Side-chain replacements in a minibinder against an isochorismatase-like protein

The target is an isochorismatase-like domain-containing protein from Bacillota.

Target sequence: MKIENSIFLLLDMQERLVPAMYEKEKLEKSTEILLKGMNELSIPVIYTEQYPKGLGNTIDSLKKELKDAKYFSKVEFSAFDTIKEEILKLKDKSRDCVIVSGAETHICVYQTIRALIENGFKVYVPFETVGSRSRCNIENGLSLIRELGASVTNVETILFDLIKTSKHESFKAISTLIK

Starting binder sequence: DYERNRREATALFDEVAELAARRPERASEEIRAFLWAFRYLIDNDTLSNEELREYKAEFEEIRRRLQ

The predicted pose of the binder on its target:
Amino acid sequence: MKIENSIFLLLDMQERLVPAMYEKEKLEKSTEILLKGMNELSIPVIYTEQYPKGLGNTIDSLKKELKDAKYFSKVEFSAFDTIKEEILKLKDKSRDCVIVSGAETHICVYQTIRALIENGFKVYVPFETVGSRSRCNIENGLSLIRELGASVTNVETILFDLIKTSKHESFKAISTLIK
Amino acid sequence: DYERNRREATALFDEVAELAARRPERASEEIRAFLWAFRYLIDNDTLSNEELREYKAEFEEIRRRLQ
């Protein structure tokens, strides 16, 4: 994967969903780190909210990093149809690698990844940045995601795989985020 | 009281969910999202008494449309 062919998709990290997540503090922190990395590398960001009238908006710690991101609200679990026009425009510009984060791993995340793969995208999932209300649903969701053909990775691996070399202009900034 | 409102809202939810399952062509995606949001919030005990009353009123309206 390369910076120039990547998209970041952040699913449903909302005020009324996140507090119930297994290890929610690690989920929030890892996702914030990744999102700051995406912004540092100027990777396009799309984010979604599931039924925000009932479930609230994206949590404040992430919201300040999303001011330039493309926003969508949805009522379906899969985000694909909601974001389809935008993400296909990016694919037409040679961005066919999607990094997916958010909640819930076994519901919205899983169904969105399935649709992305069916539509010819390569998908990467940093495991620290997906969550569900139970550890078992995270583990089983990640297993299903691997079976779809997505790459389950981690935050540090994906950030360094994107910059390739310590000579990259963002190397110091990325290293500081990870430390 | 809060516990009565919770029981009544849950009973209405159960009825509407059953109606939606029997008549899936009448249950819009918005209705399904509404049902899921209630289930999520009630299971995590994060609804206020005022929110419970609002959900009850909306379930009564949805029930009427699904019958």
């Amino acid at each position: 994967m390369k910076i120039e062919n990547s998209i970041f998709l952040l699913l449903d990290m909302q005020e009324r969903l996140v507090p119930a997540m297994y290890e929610k503090e690690k989920l929030e922190k890892s996702t914030e780190i990744l999102l700051k990395g995406m912004n540092e590398l100027s990777i396009p960001v799309i984010y979604t909210e599931q039924y925000p009238k009932g479930l609230g908006n994206t949590i404040d710690s992430l919201k300040k990093e999303l001011k330039d991101a493309k926003y969508f609200s949805k009522v379906e679990f899969s985000a694909f149809d909601t974001i389809k026009e935008e993400i296909l425009k990016l694919k037409d510009k040679s961005r066919d690698c999607v990094i997916v984060s958010g909640a819930e791993t076994h519901i919205c995340v899983y169904q969105t990844i399935r649709a992305l793969i069916e539509n010819g995208f390569k998908v990467y999932v940093p495991f620290e940045t997906v969550g569900s209300r139970s550890r078992c649903n995270i583990e089983n969701g990640l297993s299903l995601i691997r079976e779809l053909g997505a790459s389950v990775t981690n935050v540090e691996t994906i950030l360094f795989d994107l910059i390739k070399t310590s000579k990259h202009e963002s190397f110091k900034a990325i290293s500081t985020l990870i430390k | 009281d809060y516990e009565r409102n919770r029981r009544e809202a849950t009973a209405l939810f159960d009825e509407v969910a059953e109606l939606a399952a029997r008549r899936p062509e009448r249950a819009s995606e918005e209705i399904r999202a509404f049902l899921w949001a209630f289930r999520y919030l009630i299971d995590n005990d994060t609804l206020s008494n005022e929110e419970l009353r609002e959900y009850k009123a909306e379930f009564e309206e949805i029930r009427r449309r699904l019958q």

All structures here are computed models, and every binding outcome is a prediction drawn from them rather than a measurement.

1. Thr46Trp is predicted to weaken binding relative to the starting design. Thr46 lies in a binder loop, where its backbone forms a hydrogen bond with target Arg16. The mutant cannot be placed reliably on the target, so its contacts are unknown, but the bulky indole may disturb the loop shape that presents this backbone. The starting design remains the running best.

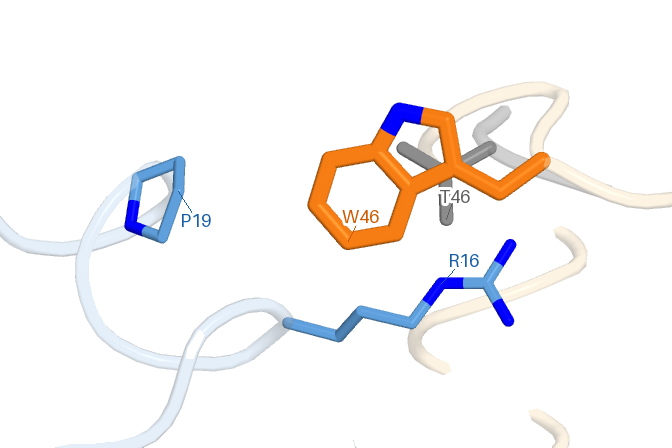
Thr46Trp, with the old side chain in gray, the new one in orange, and target Arg16 and Pro19 in blue. Only one of the repeated predictions is pictured each time, with dashes for its possible hydrogen bonds; the text follows the consensus of the predictions, so the two can differ.

2. Glu29Lys + Ala33Ile is inferior by the score and is dropped. Both positions are in binder helix 2: Glu29 grazes target Val75 and Glu76, while Ala33 sits against target Tyr51 and Val75. The mutant has no dependable binding geometry. Isoleucine may crowd a space suited to a methyl group, although the effects of the two replacements cannot be separated.

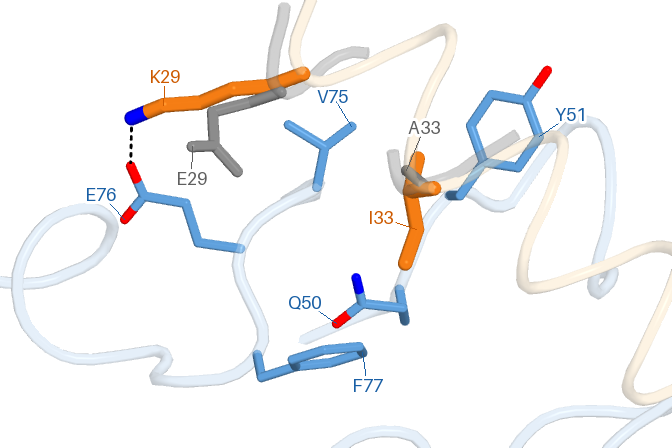
Glu29Lys + Ala33Ile, shown with target Gln50, Tyr51, Val75, Glu76 and Phe77.

3. Ala33Leu is predicted to be damaging. Alanine's packing against target Tyr51 and Val75 gives way to an uncertain complex. Leucine offers more nonpolar surface, but that helps only where there is room for it. The likely reading is that the helix lies too close to the target here for a larger side chain, and Ala33 stays.

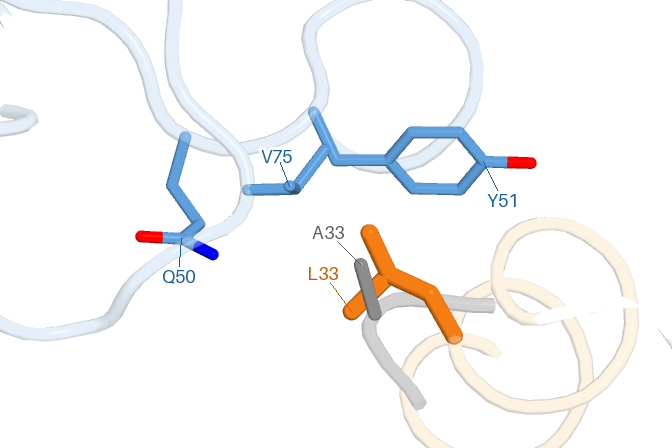
Ala33Leu beside target Gln50, Tyr51 and Val75.

4. The Leu47Asn mutant is inferior to the running best by the score. Leu47, in the binder loop, makes only marginal contact with target Arg16, and the mutant's position on the target is unresolved. So slight a contact does not explain the loss. Leucine, which is retained, may instead help to organize the loop.

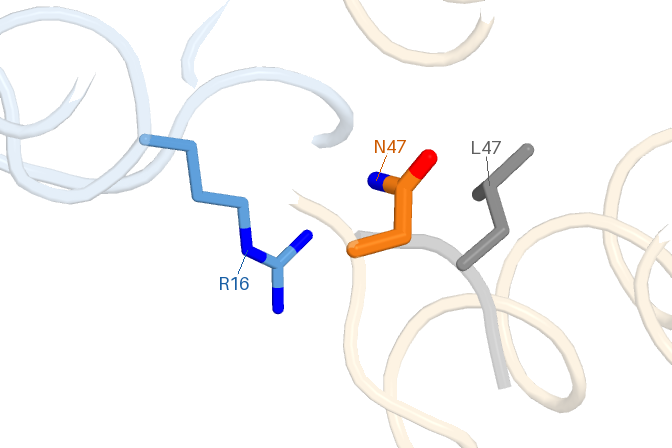
Leu47Asn with target Arg16.

5. Leu41Tyr is predicted to weaken binding and is not kept. From helix 2, Leu41 rests against target Arg16 and Leu55, whereas no trustworthy arrangement emerges with tyrosine. An aliphatic side chain suits both a neighboring leucine and the hydrocarbon stem of an arginine, and a longer, rigid phenol may fit them less well.

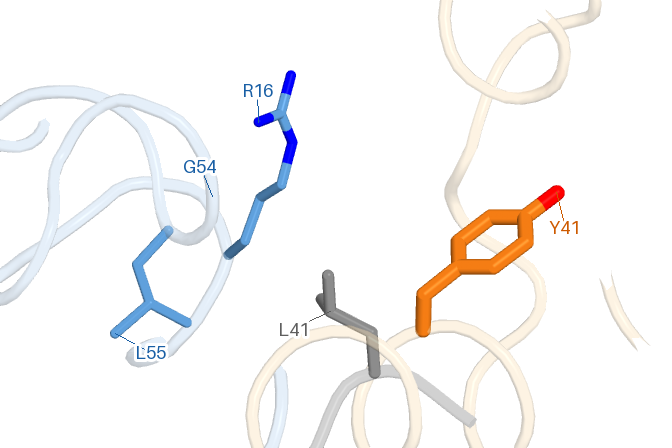
Leu41Tyr alongside target Arg16, Gly54 and Leu55.

6. With Glu29Val, the design is inferior by the score, so glutamate stays. Glu29 only brushes target Val75 and Glu76, and the mutant's contacts cannot be assigned, leaving the cause unclear. One possibility is that valine, which branches close to the backbone, is awkward at this point in the helix.

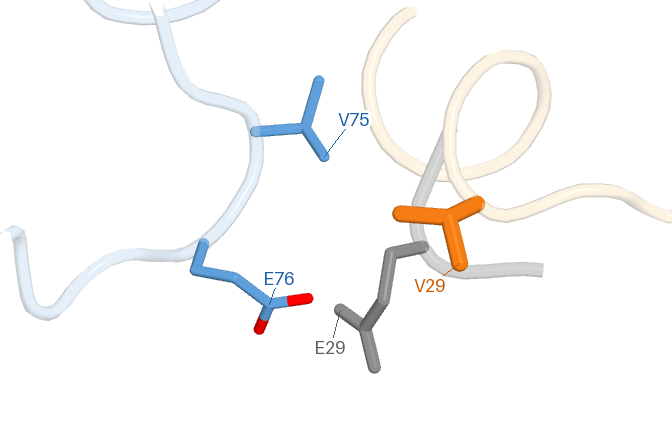
Glu29Val near target Val75 and Glu76.

7. Tyr40Gln + Leu41Gln is predicted to be severely damaging. Binder Tyr40, in helix 2, forms a hydrogen bond to the backbone of target Leu17 and packs against target Leu17, Ala20 and Arg133. Next to it, binder Leu41 meets target Arg16 and Leu55. The mutant yields no convincing complex and is discarded. Two flexible, polar amides probably cannot replace this nonpolar packing, though the share owed to each is unknown.

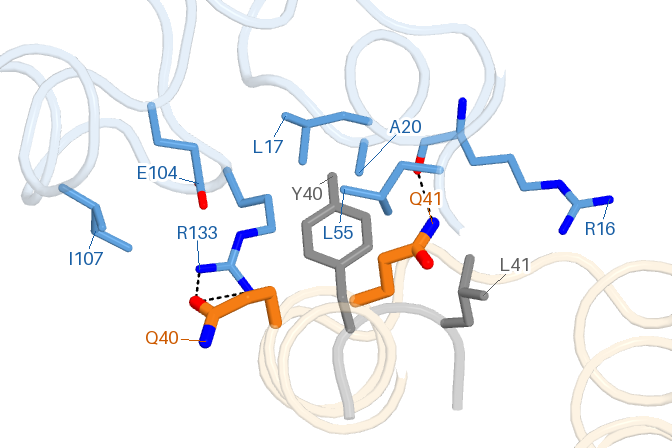
Tyr40Gln + Leu41Gln among target residues including Arg16, Leu17, Ala20, Leu55 and Arg133.

8. Ala37Glu is predicted to weaken binding. Ala37, one helical turn from binder Ala33, nestles against target Tyr51 and Leu55, and with glutamate the binder's placement becomes doubtful. Fitting a larger side chain here and stripping water from its carboxylate could both be costly. The running best is unchanged.

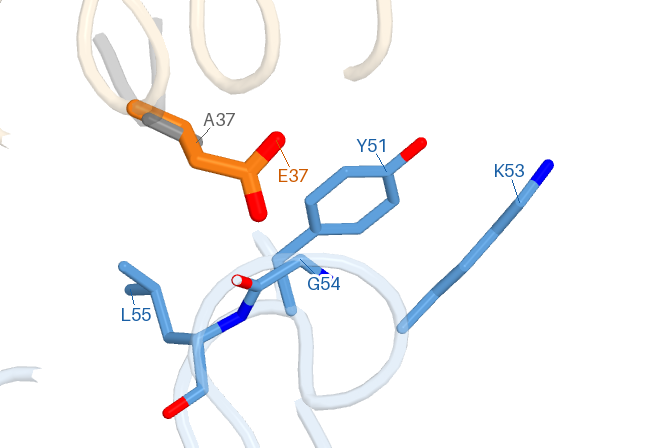
Ala37Glu with target Tyr51, Lys53, Gly54 and Leu55.

9. Leu47Glu is inferior by the score and is set aside. Because the loop leucine lies just within reach of target Arg16, a glutamate might seem able to form a salt bridge, but the model is too uncertain to support one. Both polar replacements at this position fare poorly, which suggests a role for leucine that its target contact does not reveal.

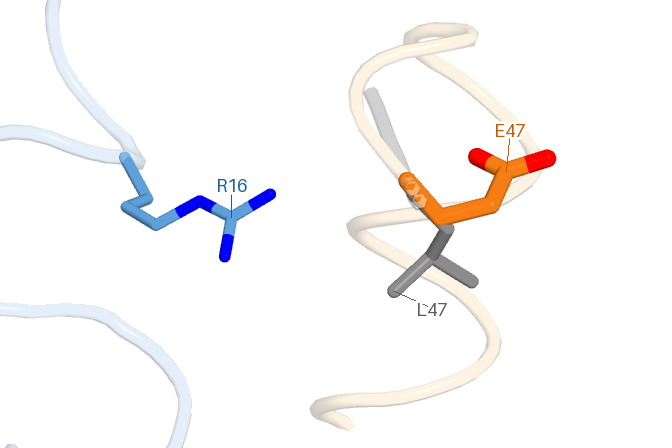
Leu47Glu laid onto the earlier design's pose, with target Arg16.

10. Asn44Thr is predicted to strengthen binding greatly. Asn44, in helix 2, makes only glancing contact with target Ala20 and Arg133, whereas threonine packs against Ala20. Threonine has a methyl group that asparagine lacks, and this plausibly makes it a better partner for a small nonpolar side chain, although one modest contact may not account for the whole gain. The mutant becomes the running best, and Thr44 is carried forward.

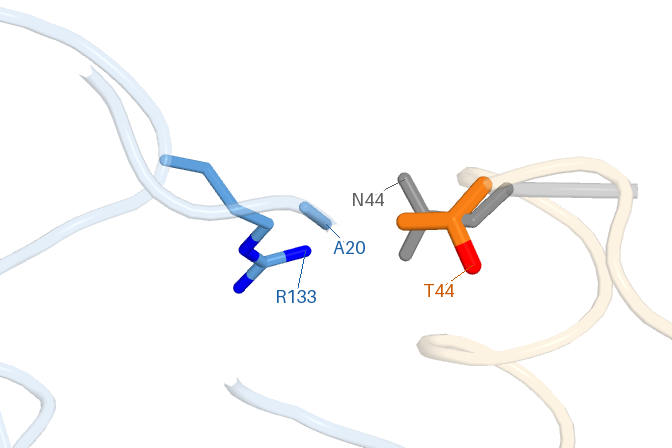
Asn44Thr beside target Ala20 and Arg133.

11. Tyr40Gly is far inferior by the score to the new running best. Glycine removes both the ring that lies against target Leu17, Ala20 and Arg133 and the hydroxyl available to bond with the Leu17 backbone. No well-defined complex remains. This single replacement points to position 40 as an anchor, though glycine may also loosen the helix. It is not adopted.

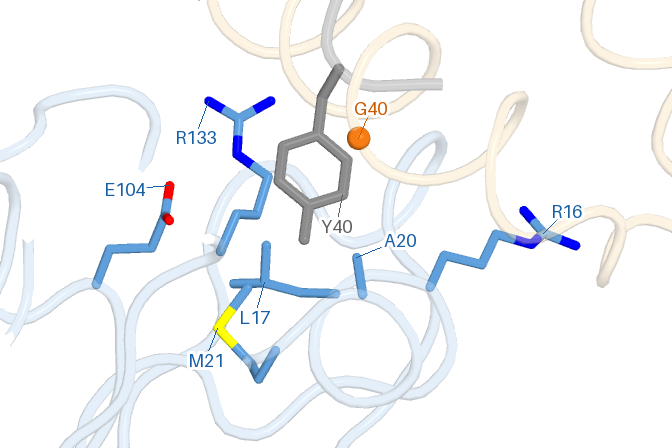
Tyr40Gly with target residues including Leu17, Ala20, Met21 and Arg133.

12. Tyr40Asp + Tyr55His is predicted to weaken binding sharply and is rejected. Binder Tyr40 supplies the packing and hydrogen bond around target Leu17, while binder Tyr55, in helix 3, merely skims target Gly54. How the mutant would sit is unclear. A short, charged aspartate in place of the well-packed ring is the likelier cause, but the histidine may contribute.

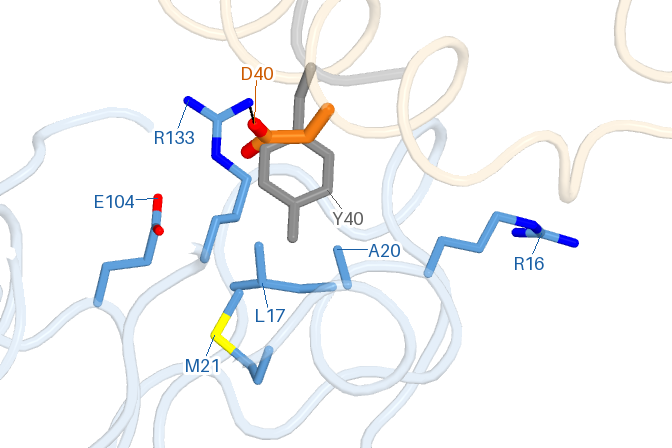
Tyr40Asp among target residues including Leu17, Ala20, Met21 and Arg133.

13. Ala37Arg is predicted to be highly damaging. The compact contact with target Tyr51 and Leu55 is exchanged for a complex too uncertain to interpret. Since long side chains of either charge do poorly here, the site probably calls for something small and nonpolar. The running best keeps alanine.

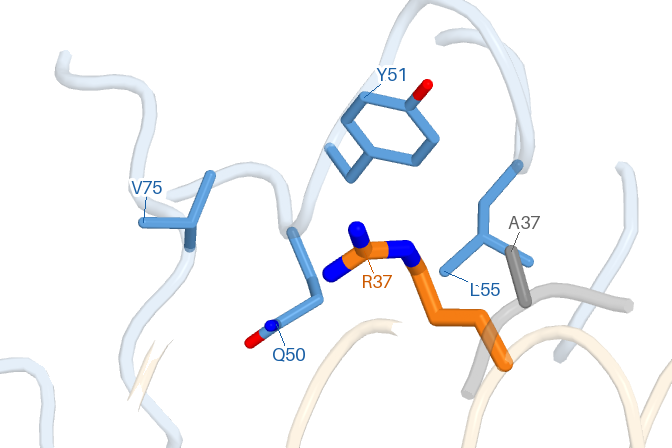
Ala37Arg alongside target Gln50, Tyr51, Leu55 and Val75.

14. Leu41Tyr, now made in the presence of Thr44, is far inferior by the score. As before, leucine lies against target Arg16 and Leu55, and the tyrosine mutant finds no secure placement. The gain at position 44 apparently does not make the ring any easier to accommodate, so Leu41 stays.

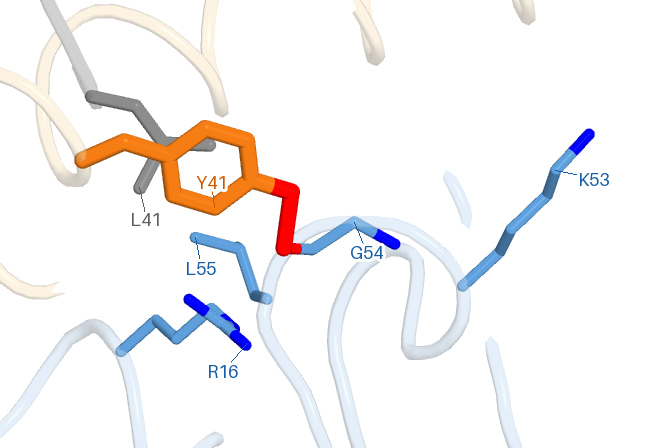
Leu41Tyr with target Arg16, Lys53, Gly54 and Leu55.

15. Phe13Tyr + Tyr40Phe is predicted to be advantageous. Position 13, in binder helix 1, has no persistent contact with the target before or after. At position 40, phenylalanine gives up the hydrogen bond to the target Leu17 backbone, keeps the packing against target Leu17, Ala20 and Arg133, and adds target Met21. This suggests that the ring matters more than the hydroxyl in a largely nonpolar site. Neither replacement is tested alone, however, so neither can take the credit. Both enter the running best.

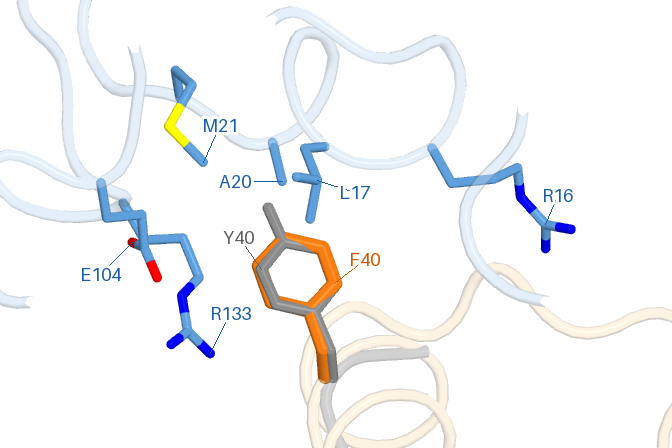
Tyr40Phe beside target residues including Leu17, Ala20, Met21 and Arg133.

16. The Tyr55Thr mutant is inferior by the score. The faint contact between binder Tyr55 and target Gly54 disappears, and threonine makes no lasting contact in its place. That alone hardly explains the result. Losing a large ring and introducing a residue less suited to helices may affect helix 3 itself. Tyr55 is retained.

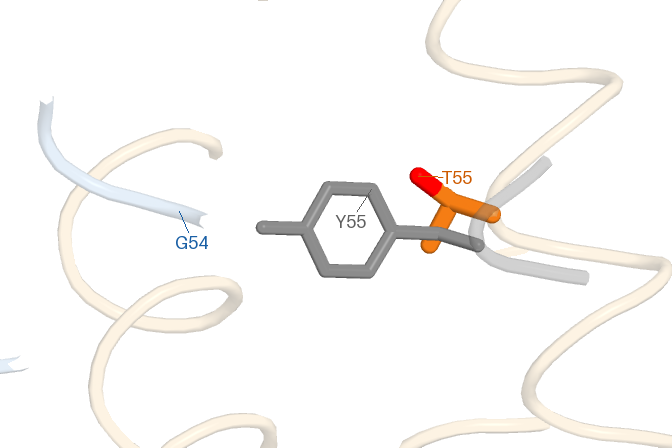
Tyr55Thr with target Gly54.

17. Trp36Leu is predicted to weaken binding. From helix 2, the tryptophan spans target Leu17, Leu55 and Phe77, whereas leucine reaches only Phe77. A hydrogen bond appears between binder Glu30 and target Tyr51, but evidently does not compensate. The breadth of the indole seems necessary to cover this hydrophobic patch, and Trp36 stays.

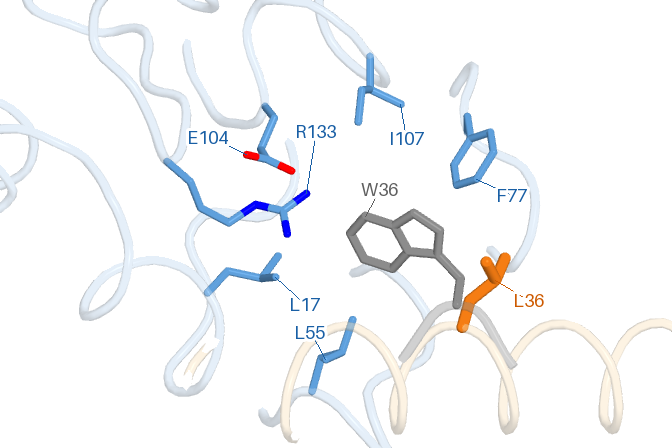
Trp36Leu among target residues including Leu17, Leu55 and Phe77.

18. Glu29Gly is superior by the score and joins the running best. In the design it improves on, binder Glu29 lies close to target Glu76, bringing two negative charges together. Glycine carries no charge and only lightly touches target Val75 and Glu76. Relief of repulsion is a plausible but incomplete explanation, since valine, and lysine paired with Ala33Ile, also remove the acid yet fare poorly. Small size may matter too, or the difference may reflect that those mutants are made in the starting design.

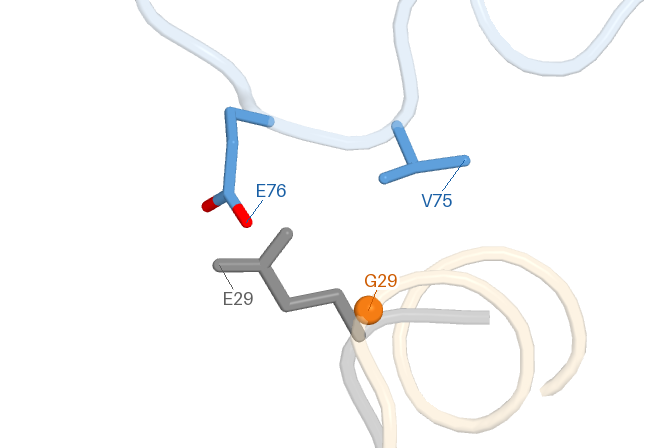
Glu29Gly near target Val75 and Glu76.

The best design overall carries Phe13Tyr + Glu29Gly + Tyr40Phe + Asn44Thr. It is far superior to the starting design by the score, and its interface is modeled with confidence.

Final binder sequence: DYERNRREATALYDEVAELAARRPERASGEIRAFLWAFRFLIDTDTLSNEELREYKAEFEEIRRRLQ

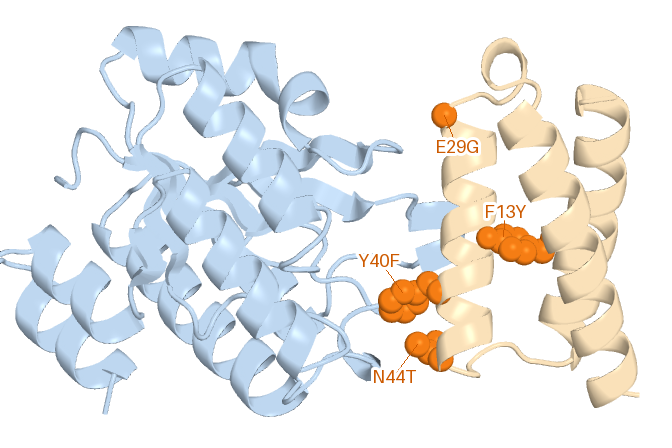
The whole final complex, with the target in pale blue, the binder in pale orange and the side chains that differ from the start as orange spheres.

For this target, the predictions favor a binder whose helix 2 presents a mostly nonpolar face, with each side chain sized to its site. Large aromatics suit two positions: Trp36 covers target Leu17, Leu55 and Phe77, and Phe40 meets target Leu17, Ala20, Met21 and Arg133 without needing a hydroxyl. Alanines suit positions 33 and 37, which join binder Phe34 around target Tyr51. Leucine is favored at 41, against target Arg16 and Leu55, and threonine at 44, against target Ala20, gives the largest predicted gain.

Polar contacts accompany this face in the final model. Binder Glu30, Arg32 and Glu51 form salt bridges with target Lys53, Glu76 and Arg16, respectively, although no replacement tests them, and the backbone of binder Thr46 also bonds to Arg16. At the margins, the predictions favor glycine at binder position 29, near target Glu76, and keeping Thr46, Leu47 and Tyr55. They disfavor added bulk at 33, long charged side chains at 37, tyrosine at 41, tryptophan at 46, polar residues at 47, and loss of the aromatic ring at 36 or, especially, at 40.